The target was a bacterial transketolase C-terminal domain-containing protein.

Target sequence: MTSTDRYQKEEPFKIGKAIKYREGSDITIISTGIMLDESLKAAGELEKQGVSAELLHIHTIKPIDKEAIIASAAKTKHVITVEEHSIIGGLGSAVAEVLSENQPAKLRRIGTNDRFGVSGKMDELLDLFELRAHRIISTANELLGHRVTS

Starting nanobody, numbered sequentially along the chain: QVQLQESGGGLVQAGGSLRLSCAASGRTSSIAVVGWFRQAPGKEREFVAAISWYPGNTYDADSVKGRFAISRDNAKNTVYLQMNSLKPEDTAVYYCAANYYYYLPIREEDVDYWGQGTQVTVSS

Predicted starting complex, target first:
């Protein structure tokens, strides 16, 4: 069950402005499109593991909220982007450009890896592309140099 | 670990108002949503309202919609429940509740932290 299915009120939206869903200090997760729900799940689980995750949701890539990205990266130094499209030419590329010009940080990009012509139900597509909370969590721990307890 | 402390309960006449407060302390960055449940004598605990720390999205139960308003002050780590047009049926112990996950509304089984509760009594 996705967390967004439980809202009564429309989320705030301004063109070119990110929406913060979680404040954190260890890692920044930046999501776009349908990846908000899986990113919210991942951030909650990371907090239970003792990792303080910041979550920014970006509705517009052109223009992108450079100020929010820079401020968050300056604080956490570790950034993950999550999108349901190819990381080339999308959110991940735009964030990489902002970081490289303004606030260097370690970056990992999660997306569909340039697959073509795939259609289906949302849950099936997310599974096919491994765009689930567990991928975000594992990527975060790898980026932070944390060992998985298991 | 998060501690939740309710305040603002008491006795009020029907039609009156009260404002409940829930102060959070400890690792408050770990919680995504804070809300209120209530339990009347002999009844199951029921969801009342919830709000996300960020960006401040709210959800109200149908039984209180239009009469209760939930809000937050992130600087004080405090959530408020403004209760207006109170009815005797609103008499209950009100519990602050929080969870790690971004659920609106909060289901009782999903609550990660509970407060101790504050009594609200509405007399006719």
């Amino acid at each position: 069950m996705t967390s967004t299915d439980r809202y009564q009120k429309e989320e705030p939206f301004k063109i070119g402005k990110a929406i913060k869903y979680r404040e954190g200090s260890d890692i920044t997760i930046i999501s776009t499109g349908i990846m908000l729900d899986e990113s919210l799940k991942a951030a909650g689980e990371l907090e239970k593991q003792g990792v303080s995750a910041e979550l920014l949701h970006i509705h517009t890539i052109k223009p992108i909220d450079k100020e929010a990205i820079i401020a968050s990266a300056a604080k956490t130094k570790h950034v993950i982007t999550v999108e349901e499209h190819s990381i080339i030419g999308g959110l991940g590329s735009a964030v990489a450009e902002v970081l490289s010009e303004n606030q260097p940080a370690k970056l990992r990009r999660i997306g569909t890896n340039d697959r073509f012509g795939v259609s289906g139900k949302m849950d099936e597509l997310l599974d096919l592309f491994e765009l689930r909370a567990h991928r975000i969590i594992s990527t975060a721990n790898e980026l932070l140099g944390h060992r998985v307890t298991s | 670990q998060v501690q939740l402390q309710e305040s603002g309960g008491g006795l009020v006449q029907a039609g009156g108002s009260l404002r409940l407060s829930c102060a959070a302390s400890g690792r408050t960055s770990s919680i995504a949503v804070v809300g209120w449940f209530r339990q009347a004598p002999g009844k199951e605990r029921e969801f009342v309202a919830a709000i996300s720390w960020y960006p401040g999205n709210t959800y109200d139960a149908d039984s209180v919609k239009g009469r209760f308003a939930i809000s937050r002050d992130n600087a004080k780590n405090t959530v408020y429940l403004q209760m207006n047009s109170l009815k005797p049926e609103d008499t209950a112990v009100y519990y602050c509740a929080a969870n790690y996950y971004y659920y609106l509304p909060i289901r009782e089984e999903d609550v990660d932290y509970w407060g101790q509760g504050t009594q609200v009594t509405v007399s006719s």

Nothing here was measured: every structure and every effect on binding is a computed prediction.

The first mutant changed binder leucine 104 to glutamine, and its predicted effect, relative to the starting design, was to reduce binding greatly. Leu104, in CDR3, had made no persistent contact with the target, yet with Gln104 the nanobody could not be placed reliably. No lost contact explained this, though the nonpolar leucine may have helped shape the loop. The starting design remained the parent.

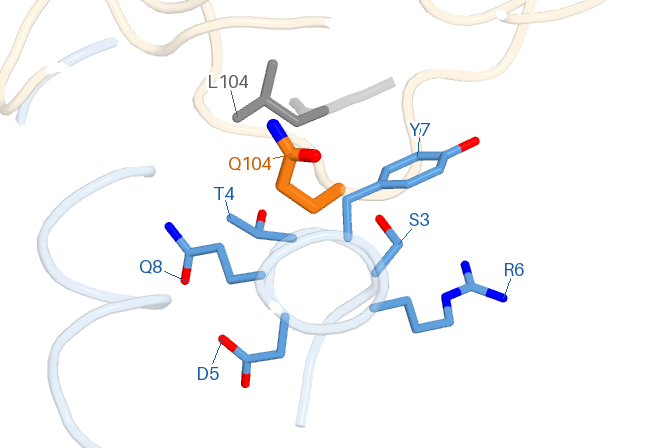
Leucine 104 to glutamine beside target Ser3 through Gln8, with the old side chain in gray, the new one in orange and target residues in blue. Only one of the repeated predictions is pictured each time, with dashes for its possible hydrogen bonds; the text goes by what most predictions agree on, which may be fewer bonds.

Compared with the parent, the binder carrying asparagine 99 to glutamine showed a predicted gain in affinity. Neither side chain at this CDR3 position stayed in contact with the target. Elsewhere, binder Thr58 gained backbone-to-backbone hydrogen bonds with target Gln8 and Lys9, and binder Tyr101 now packed against target Glu45. The longer amide may have acted indirectly, by adjusting how the loops sat. This mutant became the parent.

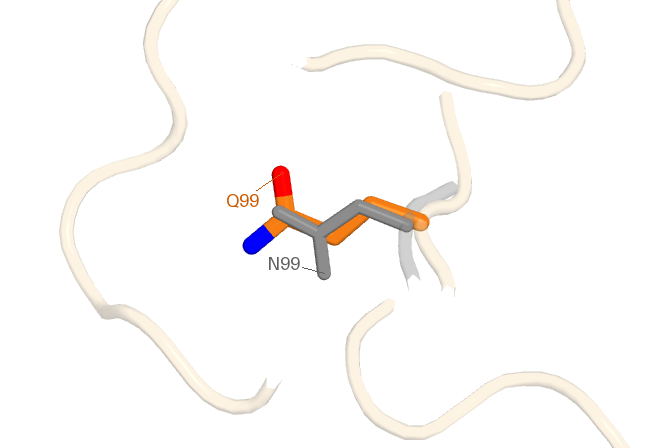
Asparagine 99 to glutamine, with no target residue near enough to be drawn.

Mutating proline 55 to valine probably left the binder holding the target far less tightly. In CDR2, Pro55 had rested against target Glu11 and the strand residues Ile19 and Tyr21, whereas the mutant had no dependable binding geometry. Valine is also small and nonpolar, so the loss suggested that the proline ring mattered for its shape or its restraint on the backbone. Pro55 was retained.

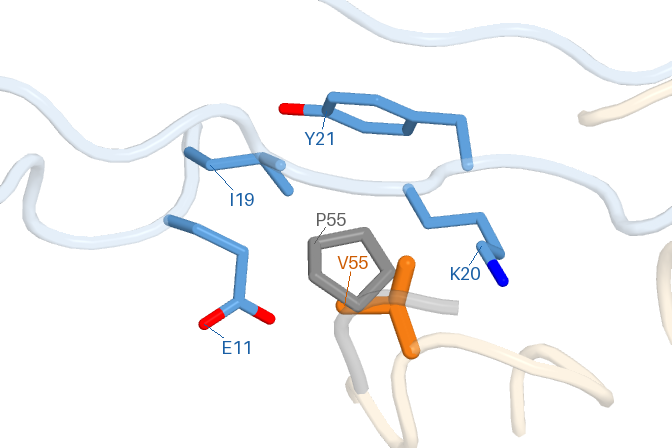
Proline 55 to valine, with target Glu11, Ile19, Lys20 and Tyr21.

The next mutant combined isoleucine 31 to arginine with tyrosine 102 to leucine, and the computed effect was a sharp reduction in binding. Ile31 in CDR1 had only grazed target Arg22. Tyr102 in CDR3 had made a backbone hydrogen bond to target Arg6 and packed against Tyr7, Tyr21 and Leu40. No convincing complex emerged for the mutant. An arginine near Arg22 could have been repelled, and leucine could have underfilled the aromatic patch, but the effects could not be separated. Neither mutation was kept.

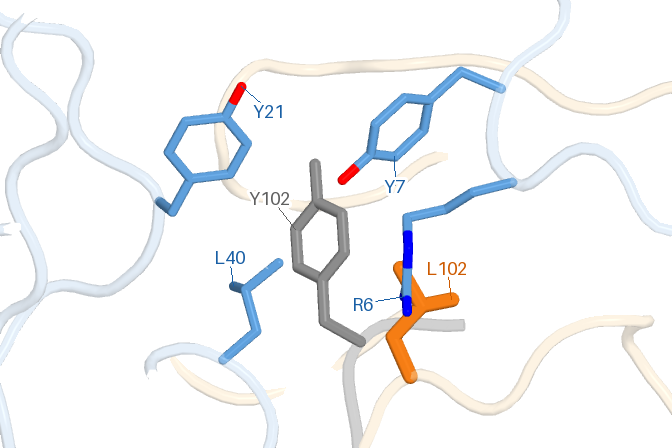
Tyrosine 102 to leucine, overlaid on the parent's pose, with target Arg6, Tyr7, Tyr21 and Leu40.

Against the same parent, the binder with isoleucine 31 to tryptophan showed a predicted loss of affinity. Like isoleucine, tryptophan only brushed target Arg22. Binder Tyr100 gained packing against target Gly44, but binder Ser30 lost its packing against Glu47, Asn57 its hydrogen bond to the Glu11 backbone, and Thr58 its backbone pairing with Gln8. The bulky ring may have shifted the binder without adding a useful contact of its own. Ile31 stayed.

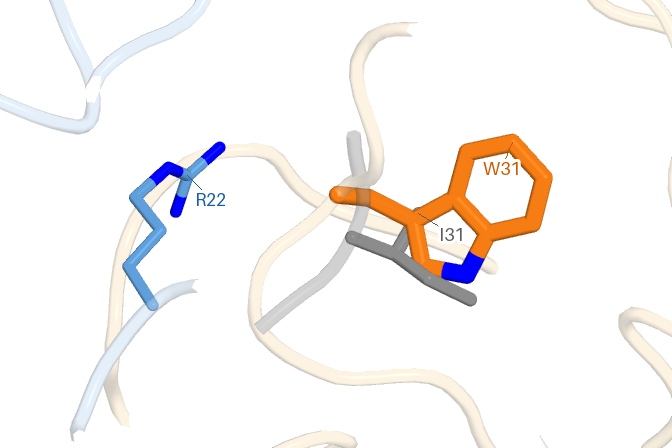
Isoleucine 31 to tryptophan, with target Arg22.

Changing serine 30 to glycine probably left the binder gripping the target about as tightly as before. This CDR1 residue kept its backbone hydrogen bond to target Arg22 and gave up its packing against Glu47, while binder Asp112 gained a salt bridge with target Lys48. The serine side chain appeared dispensable as long as the backbone bond survived. The parent was unchanged.

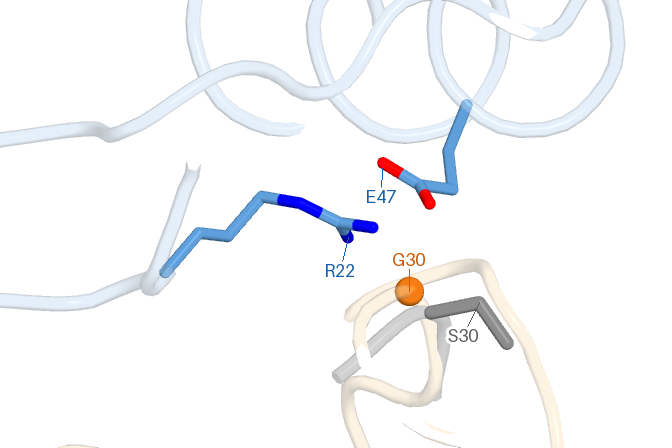
Serine 30 to glycine, with target Arg22 and Glu47.

The modelled effect of serine 30 to asparagine was to weaken binding severely. Asn30 still packed against target Glu47, but its backbone hydrogen bond went to Glu47 instead of Arg22, and binder Leu104 lost contact with target Tyr7. Together with the glycine result, this suggested that position 30 had to be small to keep the bond to Arg22. Serine was retained.

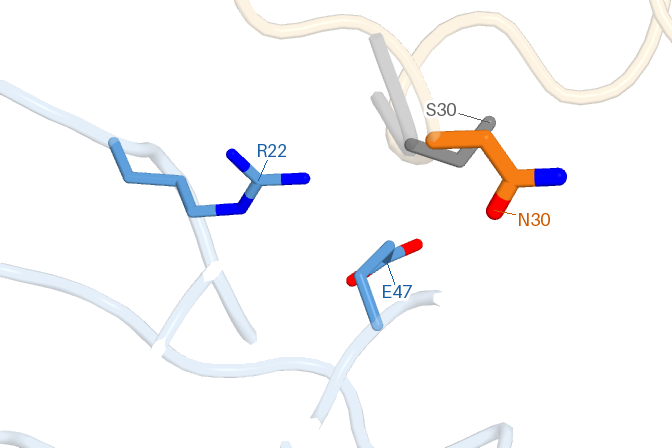
Serine 30 to asparagine, with target Arg22 and Glu47.

Relative to the parent, the binder bearing arginine 27 to isoleucine showed lower predicted affinity. Arg27 in CDR1 had formed a salt bridge with Glu47 on a target helix, while Ile27 made no lasting contact. A shorter, uncharged side chain cannot pair with that carboxylate, which likely accounted for the loss. The mutation was dropped.

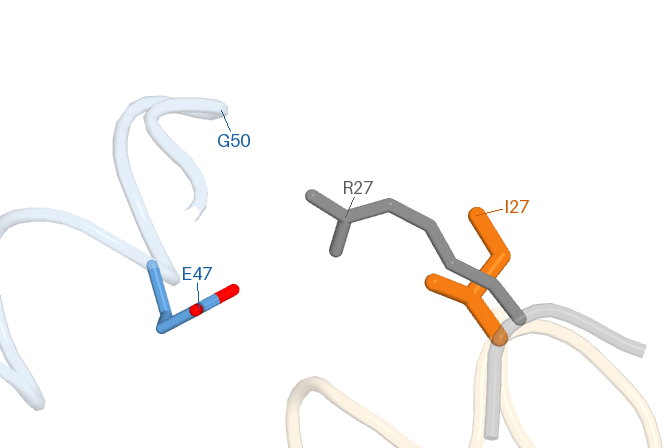
Arginine 27 to isoleucine, with target Glu47 and Gly50.

Together, alanine 32 to aspartate and tyrosine 101 to aspartate probably left the binder much more weakly bound. Ala32 in CDR1 had made only glancing contact with target Arg22. Tyr101 in CDR3 had lain against target Gly44, Glu45 and Lys48 and hydrogen bonded to Glu45. The double mutant could not be positioned with any certainty. Replacing a broad ring with a negative charge near Glu45 was a plausible cause, although Asp32 may also have contributed. Both mutations were discarded.

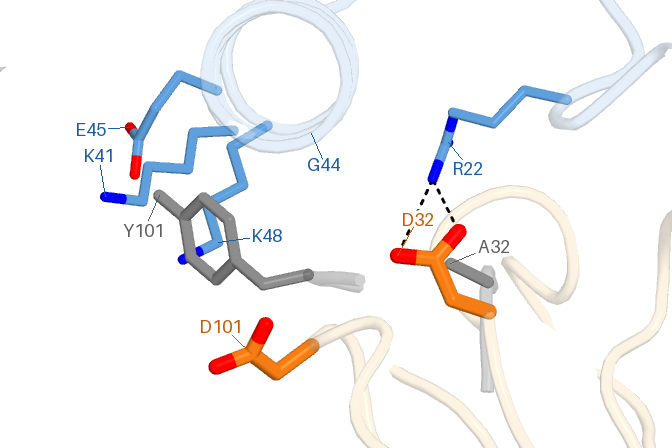
Tyrosine 101 to aspartate and alanine 32 to aspartate, with target Arg22, Lys41, Gly44, Glu45 and Lys48.

What tyrosine 54 to isoleucine did to predicted binding was to cut it drastically. In CDR2, Tyr54 had covered target Lys20, Tyr21 and Glu23 and hydrogen bonded to Glu23, whereas the mutant settled into no reliable arrangement. Isoleucine offers neither a flat ring nor a hydroxyl, so nonpolar character alone seemed insufficient here. Tyr54 stayed.

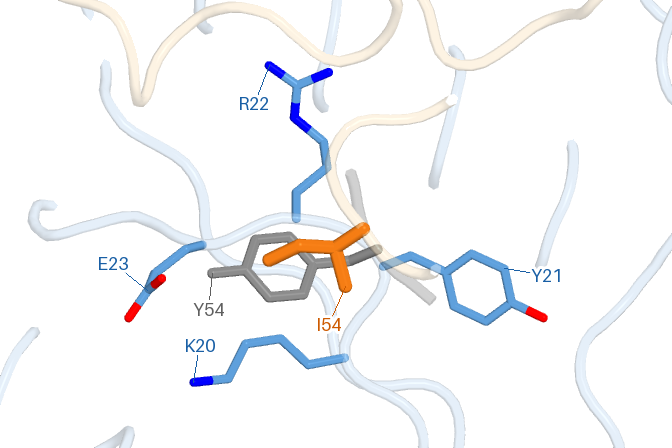
Tyrosine 54 to isoleucine, with target Lys20, Tyr21, Arg22 and Glu23.

In comparison to the parent, the binder with proline 105 to glutamate showed a gain in computed affinity. The contacts did not explain it. Neither residue at this CDR3 position touched the target consistently, and binder Pro55 and Asn57 actually lost contacts with target Glu10 and Glu11. A freer backbone or the added negative charge might have helped. This mutant became the parent.

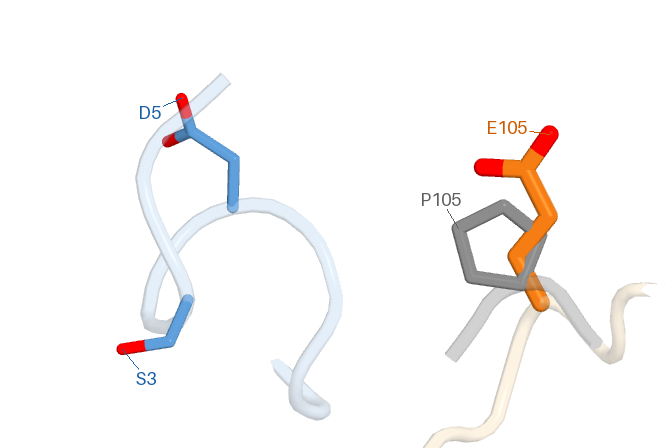
Proline 105 to glutamate, with target Ser3 and Asp5.

Mutating tyrosine 100 to aspartate was expected to leave the binder attached far less tightly. Tyr100 in CDR3 had hydrogen bonded through its backbone to target Arg22 and packed against Glu47 and Lys48. With Asp100, no trustworthy complex was obtained. Aspartate can supply the same backbone groups, so the likelier causes were the missing ring and a negative charge close to Glu47. Tyr100 was kept.

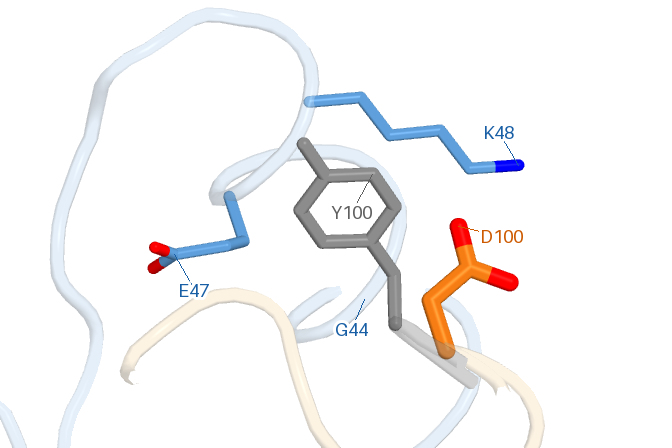
Tyrosine 100 to aspartate, with target Gly44, Glu47 and Lys48.

What tyrosine 103 to asparagine did to predicted binding was essentially nothing. Tyr103 in CDR3 had just skimmed target Lys41, and Asn103 just skimmed Arg6. Binder Pro55 and Leu104 regained packing against target Glu11 and Tyr7, respectively, and binder Glu105 formed a salt bridge with Arg6, without net benefit. This tyrosine seemed to contribute little. The parent stayed as it was.

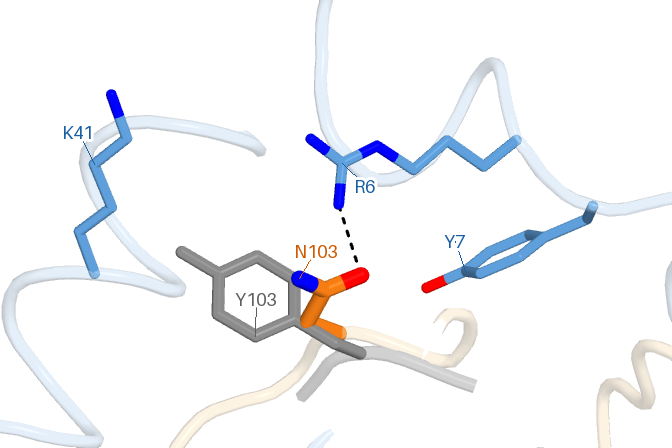
Tyrosine 103 to asparagine, with target Arg6, Tyr7 and Lys41.

The binder carrying both threonine 58 to histidine and tyrosine 103 to glutamate showed higher predicted affinity than the parent. Thr58 in CDR2 had by then no stable target contact, whereas His58 packed against target Gln8 and paired with it backbone to backbone. Glu103 replaced the marginal Lys41 contact with a salt bridge to target Arg6 and a hydrogen bond to Tyr7. Binder Tyr59 and Leu104 also gained packing against Tyr7, and Tyr102 against Thr4. An acid suits Arg6 in a way neutral asparagine does not, but the benefit could not be assigned to either mutation alone. Both were carried into the new parent.

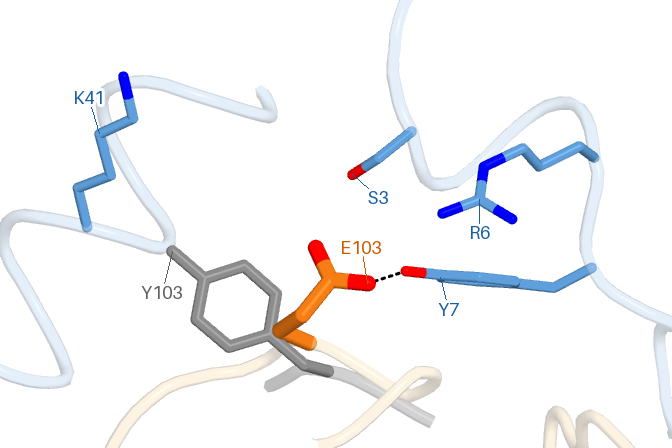
Tyrosine 103 to glutamate, with target Ser3, Arg6, Tyr7 and Lys41.

Changing asparagine 57 to aspartate probably left the binder holding the target more tightly. Asn57 in CDR2 had packed against target Lys9 and hydrogen bonded to the Glu10 backbone. Asp57 gave up that bond, but packed against both Tyr7 and Lys9 and formed a salt bridge with Lys9. The two side chains are nearly the same size, so charge pairing was the likely source of the gain. The mutation was kept.

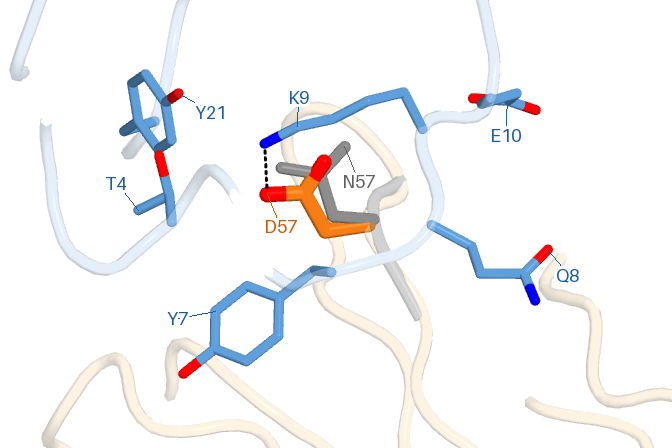
Asparagine 57 to aspartate, with target Thr4, Tyr7, Gln8, Lys9, Glu10 and Tyr21.

That mutant was the best design overall, carrying Asp57, His58, Gln99, Glu103 and Glu105. It was predicted to bind far better than the starting nanobody, with a confidently modelled interface. In this complex, binder Glu105 joined Glu103 in pairing with target Arg6, Leu104 packed against and hydrogen bonded to target Tyr7, and framework Arg72 formed a salt bridge with target Glu10.

Final sequence: QVQLQESGGGLVQAGGSLRLSCAASGRTSSIAVVGWFRQAPGKEREFVAAISWYPGDHYDADSVKGRFAISRDNAKNTVYLQMNSLKPEDTAVYYCAAQYYYELEIREEDVDYWGQGTQVTVSS

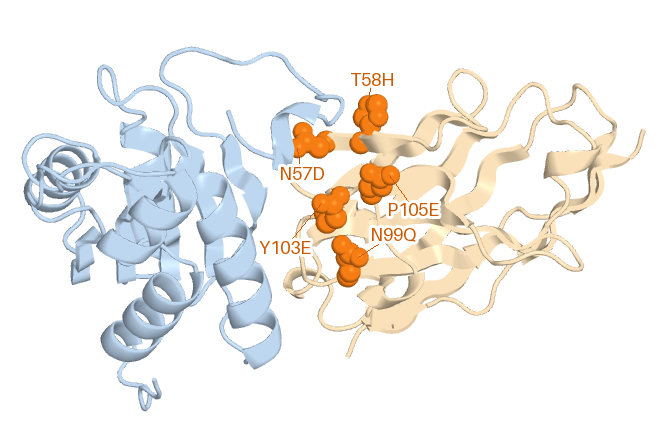
The whole final complex, with the target in pale blue, the binder in pale orange and side chains that differ from the start as orange spheres.

Overall, the predictions favored a binder that covered the target's Ile19 to Glu23 stretch with Tyr54 and Pro55, and its Gly44 to Lys48 helix face with Tyr100 and Tyr101. Tyr102 lay between them against target Tyr21 and Leu40, although the evidence for positions 101 and 102 came only from double mutants. Around these rings they favored matched charges: binder Arg27 for target Glu47, Asp57 for Lys9, and glutamates at 103 and 105 near Arg6, with His58 alongside Gln8. They also favored a small residue at 30 that preserved the backbone bond to target Arg22, leucine at 104, and glutamine at 99 despite its lack of direct contact. They disfavored larger side chains at 30 and 31, valine in place of Pro55, a polar amide at 104, and trading the central tyrosines for smaller side chains, particularly acids facing target Glu45 and Glu47.